# Nanobody interface with a Brassicaceae TF-B3 domain-containing protein

The target is a TF-B3 domain-containing protein from Brassicaceae, possibly a single domain of it: MEKSSRCSSALKDTCEANKTSLWKIRTVLTEKCEGWIYFDNNSDVENYILKNLNEKINKVKREPIYIKIDDYDMGCQHKVILGYYHKSDKYYLGKKYWRMQELDVGDEVGFFYDPIAKNVCVSVLKQAKP

The starting nanobody, numbered sequentially rather than by an antibody scheme: QVQLVESGGGLVQAGGSLRLSCAASGSTSGIISMGWYRQAPGKQRDFLAVILEGGRTNYADSVKGRFTISRDNAKNTAYLQMNSLKVEDTAVYYCAALVLGNTLSTYWGQGTQVTVSS

Co-folded model of the target and the binder:
């Protein structure tokens, strides 16, 4: 029952459930051991991430790109790989630059783009294990 | 709705310091991030610094180490401390904010002139 291993209690208090409209992109983790976070909806990634980063869809589908993300839970920035996996027809984030080992199957992760920061923002919105 | 008002601009000699303020008013509880940009004559508006709701900051390489962004949440005010100013820092400085209301919207201040003389 280690509830603060992913976030400090103070940071968790500022992750407001009432800001549900802020986190336009959501995904629930289904496969922890593969090391990637798959997005549930490709058009959300294309419309709310790639377009805002001025990245071409066809380019990203051929070759993964590096992006910077602001981690609202840890108060830090990560450089991560955003790619497209042909076999599942899904965009993904690579785990190498992410705190993936602290995530569990069933966790809900949210994303939005902040045009002031010029970065994608991320937070764990709901933990599967209390 | 949020209004942003910059202040603290002016004339300063090279090597000097200046502190800009950006006071936010209106529906300020929805502010997600606040930042500073600048625009010199004939140039694009350039990112300088941003501070997120949780206090984390980020800077453009050109000002890192010389400029510091901070905020006072009680006053809904962001600050830009500018040290070791150079003539090339001469520009109009703009405050910006991302605000969550019914929609996620960007707001800009009117700008404040900073002029650095040699």
């Amino acid at each position: 029952m280690e509830k603060s291993s992913r976030c400090s209690s103070a940071l968790k208090d500022t992750c407001e459930a009432n800001k549900t409209s802020l986190w336009k992109i959501r995904t629930v983790l289904t496969e922890k051991c593969e090391g990637w976070i798959y997005f549930d909806n490709n058009s959300d990634v294309e419309n709310y991430i790639l377009k805002n980063l001025n990245e071409k869809i066809n380019k990203v589908k051929r070759e993964p790109i590096y992006i910077k993300i602001d981690d609202y839970d840890m108060g830090c920035q990560h450089k991560v790989i955003l790619g497209y996996y042909h076999k599942s027809d899904k965009y993904y984030l690579g785990k190498k630059y992410w705190r993936m080992q602290e995530l569990d199957v069933g966790d809900e992760v949210g994303f939005f783009y902040d045009p002031i920061a010029k970065n994608v923002c991320v937070s764990v919105l709901k933990q599967a294990k209390p | 709705q949020v209004q942003l008002v910059e202040s603290g601009g002016g004339l300063v000699q090279a090597g000097g310091s200046l502190r800009l303020s950006c006071a936010a008013s209106g529906s300020t509880s929805g502010i997600i991030s606040m930042g500073w940009y600048r625009q010199a004559p004939g140039k694009q508006r350039d990112f300088l610094a941003v501070i997120l709701e949780g206090g984390r900051t980020n800077y453009a390489d050109s000002v890192k180490g010389r400029f510091t962004i901070s905020r006072d949440n009680a006053k809904n005010t962001a600050y830009l401390q500018m040290n070791s100013l150079k003539v090339e820092d001469t520009a109009v400085y703009y405050c910006a904010a991302l605000v969550l209301g019914n929609t996620l919207s960007t707001y800009w201040g009117q700008g404040t002139q900073v002029t650095v003389s040699s």

All structures and binding effects described here are computed predictions, not laboratory measurements.

## CDR2 and Ser33, opposite the target's aspartates

The first candidate has methionine in place of Arg56 in the binder's CDR2, and the modelled interface improves. Arginine lies against target Asp70, Gly75 and Cys76 and forms a salt bridge with Asp70. Methionine covers the same residues without the bridge, while binder Leu52 gains contact with target Tyr72. Packing therefore seems to matter more here than charge pairing. This candidate becomes the parent.

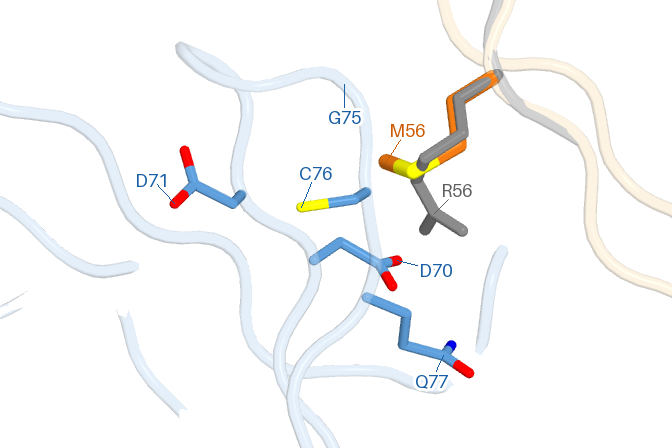
Methionine in place of Arg56 near target Asp70, Gly75 and Cys76, with the old binder overlaid on the new pose, the old side chain gray, the new one orange and target residues blue. Each close-up shows one of several predicted models, with close polar atoms joined by dashes; the description keeps to bonds found in a majority of the models.

With alanine in place of Ser33 in CDR1, predicted affinity decreases sharply. Serine hydrogen-bonds to target Asp114, and alanine lacks the hydroxyl to do so. The candidate cannot be placed reliably on the target, which suggests that this small polar contact helps anchor the binder.

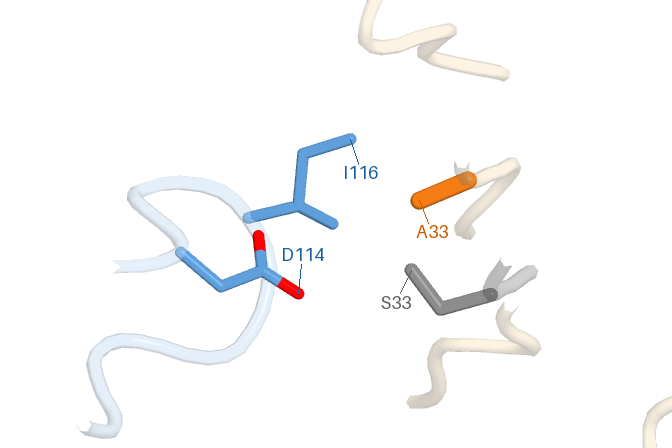
Alanine in place of Ser33, with target Asp114 and Ile116.

Arginine in place of Val50 and phenylalanine in place of Leu52, both in CDR2, together score far below the parent. Valine rests on target Ile116 and Ala117, and leucine on Asp70 and Tyr72. The larger side chains may crowd this surface, but no dependable pose emerges, and neither replacement can be blamed separately.

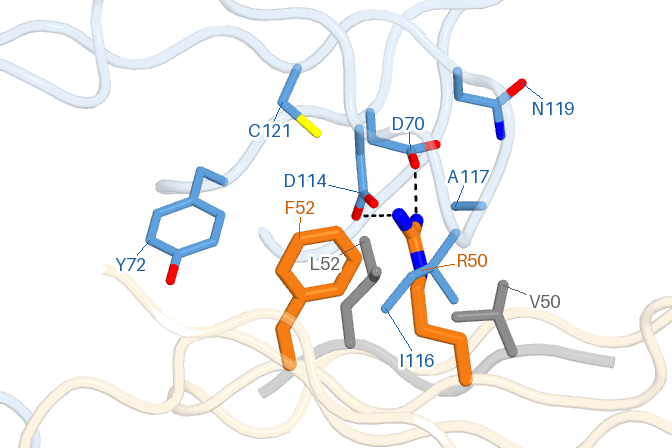
Arginine in place of Val50 and phenylalanine in place of Leu52, with target Asp70, Tyr72, Ile116 and Ala117.

Lysine in place of both Ser33 and Met56 is predicted to diminish binding greatly. The serine hydroxyl facing target Asp114 is gone, as is the methionine lying over Asp70, Gly75 and Cys76, and the binding mode becomes uncertain. Lysines might look well matched to these aspartates, but losing Ser33 could be enough to explain the result.

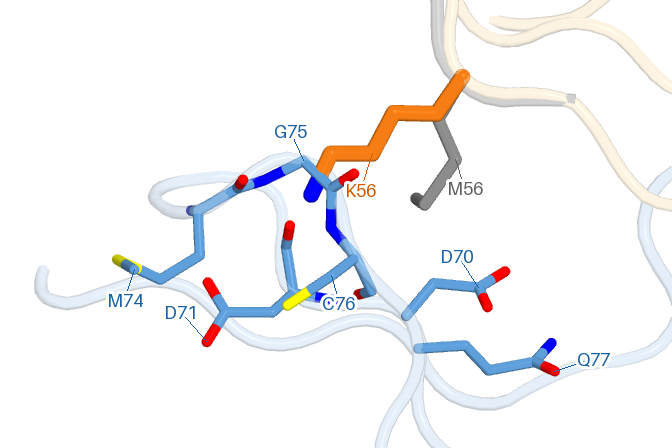
Lysine in place of Met56, overlaid on the parent's pose near target Asp70, Gly75 and Cys76.

## The base of CDR3

The next candidate has proline in place of both Ala97 and Leu98, and the modelled interface deteriorates severely. In the parent, Ala97 only grazes target Ile116, whereas Leu98 sits against Asp114 and Pro115. The candidate has no trustworthy pose. Consecutive prolines restrict the backbone and remove its amide hydrogens, so they may distort the loop as well as cost it the leucine contact.

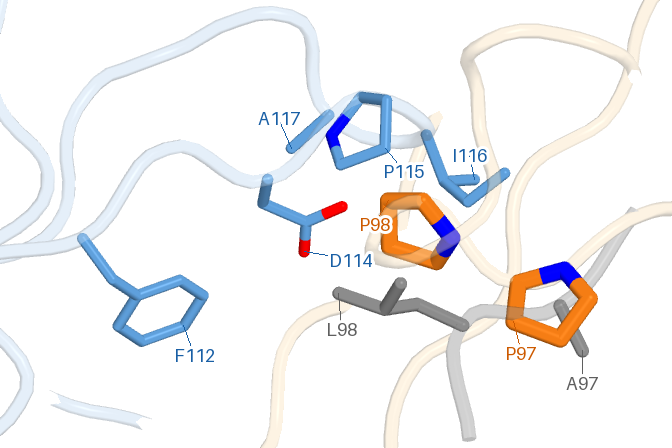
Proline in place of Ala97 and Leu98, overlaid on the parent's pose near target Asp114, Pro115 and Ile116.

Glycine in place of Leu98, on its own, scores far below the parent. Contact with target Asp114 and Pro115 gives way to a faint touch on Ile116. Binder Ala96 also loses its packing against Ile116, and binder Leu104 shifts from target Leu22 to Pro115. Leu98 appears both to fill space and to hold its neighbours in position, though glycine's flexibility may contribute to the loss.

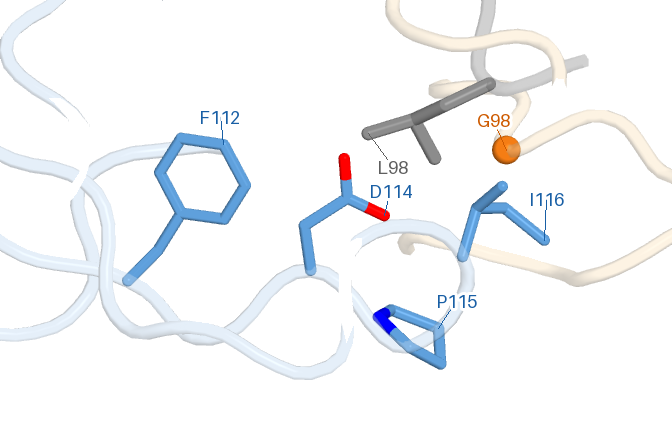
Glycine in place of Leu98, with target Asp114, Pro115 and Ile116.

## CDR2 along target Asp70 to Gln77, and neighbouring CDR1

With arginine back in place of Met56 and glycine in place of Asn58, predicted affinity decreases. Arginine recovers its salt bridge to target Asp70, while glycine gives up asparagine's marginal contacts with target Gln77 and Asn119. This agrees with the earlier preference for methionine, although the glycine's share is unknown.

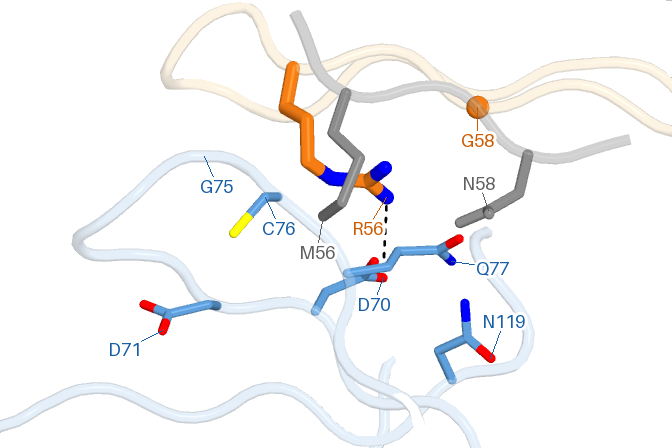
Arginine in place of Met56 and glycine in place of Asn58, with target Asp70, Gln77 and Asn119.

Isoleucine in place of Met34 in CDR1, combined with histidine in place of Leu52 in CDR2, is predicted to boost binding. Histidine keeps leucine's packing against target Asp70 and Tyr72 and adds hydrogen bonds to both. Binder Met56 now also reaches target Asp71 and Tyr72, and binder Asn58 hydrogen-bonds to Asp70. Position 34 only brushes target Ile116 before and after. A polar ring suited to a carboxylate and a tyrosine is the likelier explanation, but the replacements are not tested separately. Both join Met56 in the new parent.

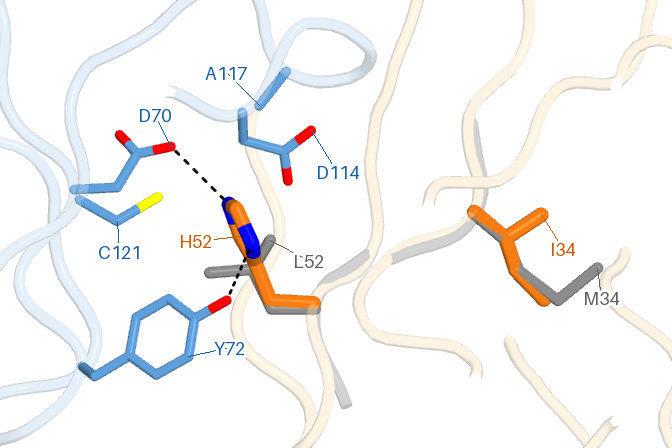
Histidine in place of Leu52 and isoleucine in place of Met34, with the old binder overlaid on the new pose near target Asp70, Tyr72 and Asp114.

Given asparagine in place of Met56 and threonine in place of Asn58, the modelled interface deteriorates. Of methionine's broad footprint, asparagine retains only target Gly75, and threonine does not keep the hydrogen bond to Asp70. Binder His52 loses its packing on Asp70 and its bond to Tyr72, and binder Leu100 leaves target Lys19. These shorter side chains apparently cannot sustain the CDR2 network.

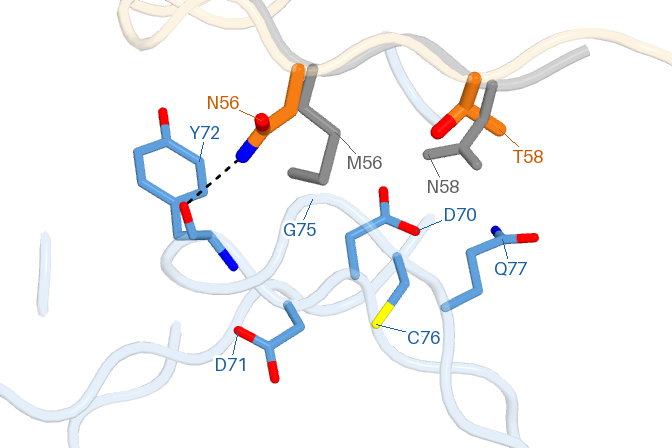
Asparagine in place of Met56 and threonine in place of Asn58, with target Asp70, Tyr72, Gly75 and Gln77.

Serine in place of Gly54 in CDR2 scores about level with the parent. Glycine skims target Ser5 and Arg6, whereas serine leans on Tyr72. Meanwhile binder Met56 exchanges target Asp71 and Tyr72 for Gln77, and binder Asn58 loses its bond to Asp70. Gains and losses seem to cancel, and Gly54 stays.

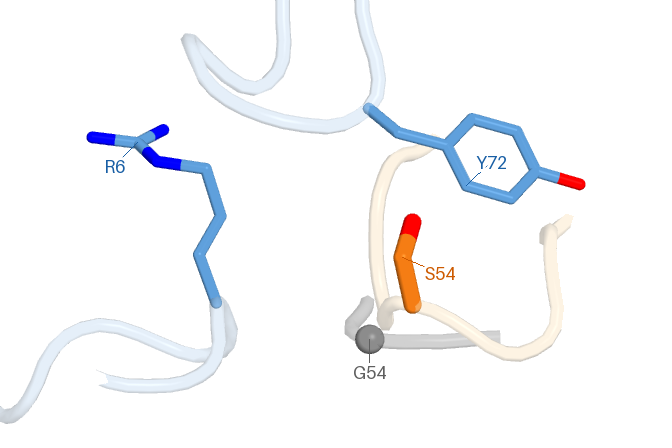
Serine in place of Gly54, with target Arg6 and Tyr72.

A candidate with methionine in place of Ile32 in CDR1 and histidine in place of Gly54 scores below the parent. Methionine keeps isoleucine's contacts with target Lys19 and Leu22 but misses Phe112, and histidine finds target Leu11 and Thr14. The lost hydrophobic contact may outweigh the new ones, though either replacement could be responsible.

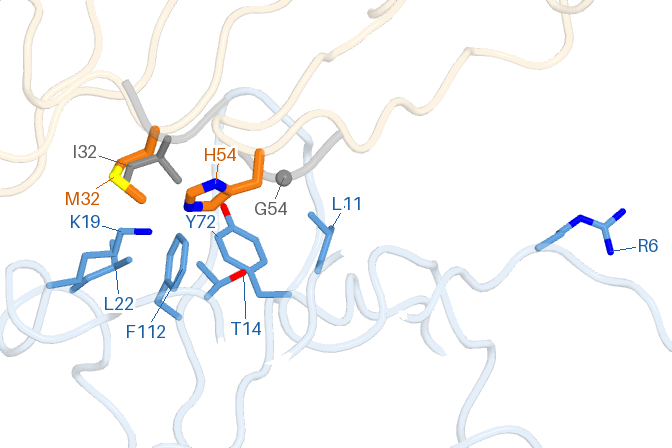
Methionine in place of Ile32 and histidine in place of Gly54, with target Leu11, Thr14, Lys19, Leu22 and Phe112.

Putting leucine in place of His52 and glycine in place of Asn58 is predicted to diminish binding. Neither position now hydrogen-bonds to target Asp70: leucine only packs against Tyr72, and glycine makes no lasting contact. Binder Met56 also withdraws from target Asp71 and Tyr72. This supports the value of the polar network without separating its members.

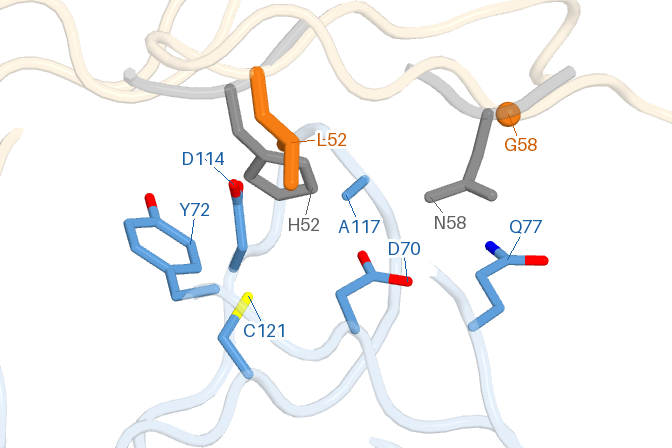
Leucine in place of His52 and glycine in place of Asn58, with target Asp70, Tyr72 and Gln77.

## Contacts across the CDR loops

Phenylalanine in place of Leu100 in CDR3 leaves predicted affinity essentially unchanged. Leucine touches target Lys19, and the ring extends that contact along the helix to Ser21 and Leu22. Binder Ile32 loses Leu22, however, so the ring may merely redistribute packing. The parent keeps Leu100.

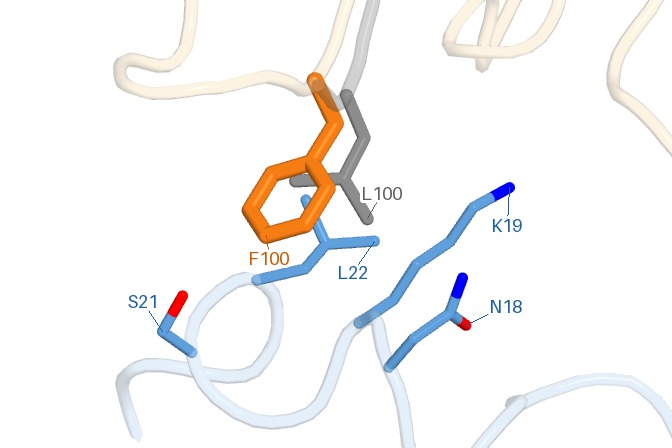
Phenylalanine in place of Leu100, with target Lys19, Ser21 and Leu22.

With valine in place of Met56, the modelled interface deteriorates. Valine reaches target Tyr72 and Gly75 but not Asp70, Asp71 or Cys76. Binder His52 gains packing and a hydrogen bond with target Asp114, while the binder's framework Tyr37 loses its bond to the backbone of target Pro115. Hydrophobicity alone seems insufficient at position 56, where methionine's length and flexibility probably matter too.

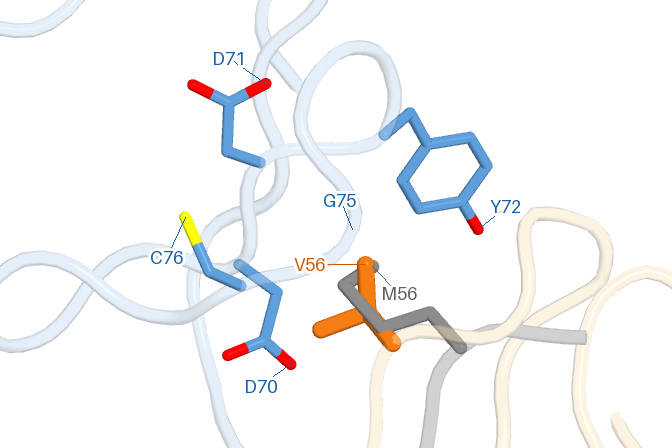
Valine in place of Met56, with target Asp70, Asp71, Tyr72, Gly75 and Cys76.

Asparagine in place of Gly54, paired with serine in place of Thr106 in CDR3, scores on a par with the parent. Asparagine lies against target Tyr72 and hydrogen-bonds to its backbone, and binder Leu100 gains target Leu22. Serine, lacking threonine's methyl group, keeps little of the contact with target Pro115 and Ile116. The effects may offset each other or may each be small, and neither replacement is carried forward.

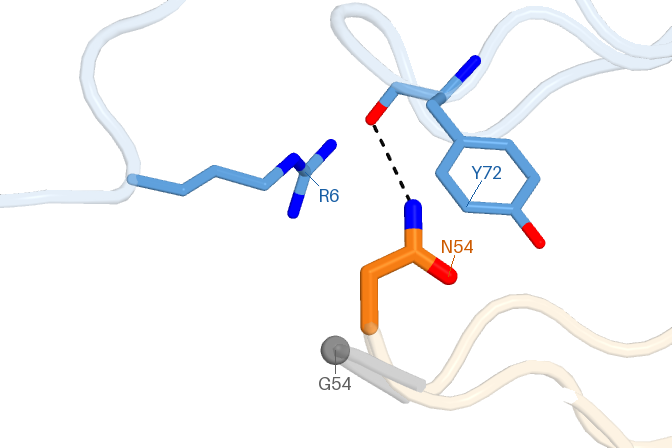
Asparagine in place of Gly54, with target Arg6 and Tyr72.

With leucine in place of Ile34, the modelled interface holds steady. Both isomers scarcely reach target Ile116, and no other contact changes, as expected of a side chain that probably faces into the nanobody. Ile34 is retained.

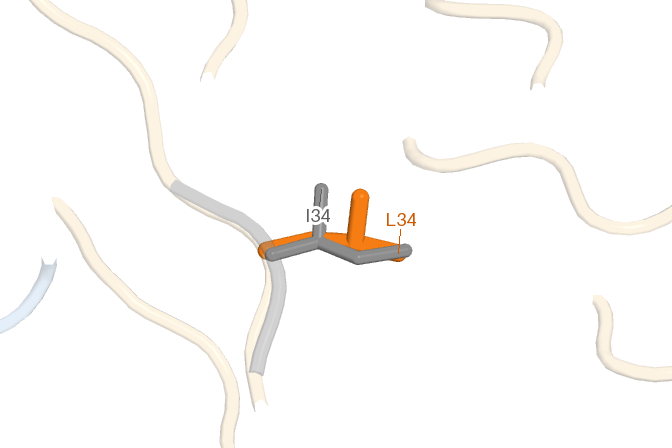
Leucine in place of Ile34, with no target residue near enough to be drawn.

Arginine in place of Met56 and glycine in place of Asn58 recur, now on the parent carrying Ile34 and His52, and predicted affinity decreases steeply. Arginine touches only target Gly75 and forms no salt bridge, while glycine loses the contacts with Asp70 and Gln77. Binder His52 parts from Asp70, binder Ala96 leaves target Ile116, and binder Glu53 comes close to the like-charged target Glu16. The pair may cost more than before because this parent has a richer network around Asp70 to lose.

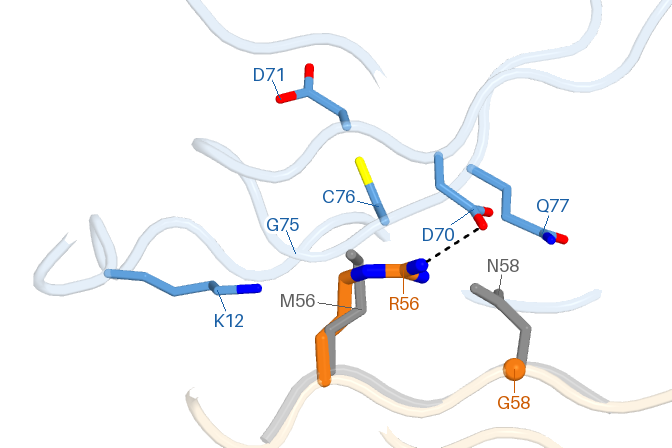
Arginine in place of Met56 and glycine in place of Asn58, with the old binder overlaid on the new pose near target Asp70, Gly75 and Gln77.

## The whole interface

The best design has isoleucine in place of Met34, histidine in place of Leu52 and methionine in place of Arg56. It scores far above the starting nanobody, and its interface is predicted with confidence.

Its sequence: QVQLVESGGGLVQAGGSLRLSCAASGSTSGIISIGWYRQAPGKQRDFLAVIHEGGMTNYADSVKGRFTISRDNAKNTAYLQMNSLKVEDTAVYYCAALVLGNTLSTYWGQGTQVTVSS

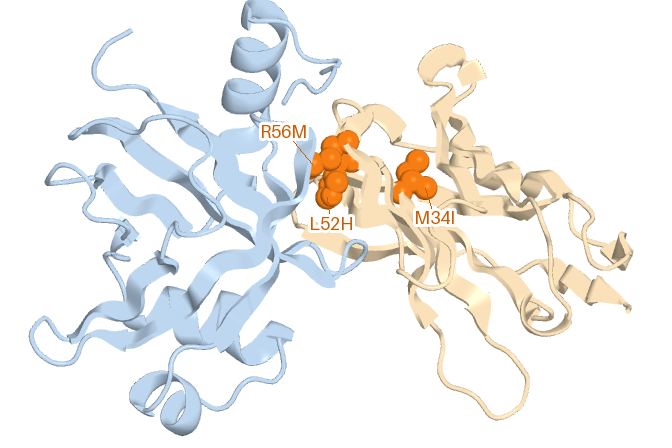
The final complex, with the target pale blue, the binder pale orange and the side chains that differ from the start as orange spheres.

Around target Asp70 and Tyr72, the predictions favor hydrogen-bonding side chains next to a long, uncharged one. Binder His52 and Asn58 supply the hydrogen bonds, although their support comes only from paired replacements. Met56 supplies broad packing, and it scores above both arginine and valine in direct comparisons.

Along target Asp114 to Ala117, they favor a small hydroxyl at binder position 33 and leucine's hydrophobic bulk at 98. Binder Tyr37 bonds to the target backbone there, with Phe47, Val50, Ala96 and Thr106 packing nearby. At the target helix, binder Ile32 links Lys19 and Leu22 with nearby Phe112, Glu53 pairs with Lys19, and Leu100 and Leu104 add hydrophobic contact. Most of these supporting roles rest on the modelled structure alone.

Binder positions 34, 54, 100 and 106 tolerate some variation, with no clear predicted gain over the final design. The predictions argue against removing Ser33 or Leu98 and against shortening or charging position 56. They also disfavor prolines at 97 and 98 together, arginine at 50 with phenylalanine at 52, and every tested combination that replaces Asn58. Despite the target's aspartates, each candidate that introduces a lysine or arginine scores below its parent.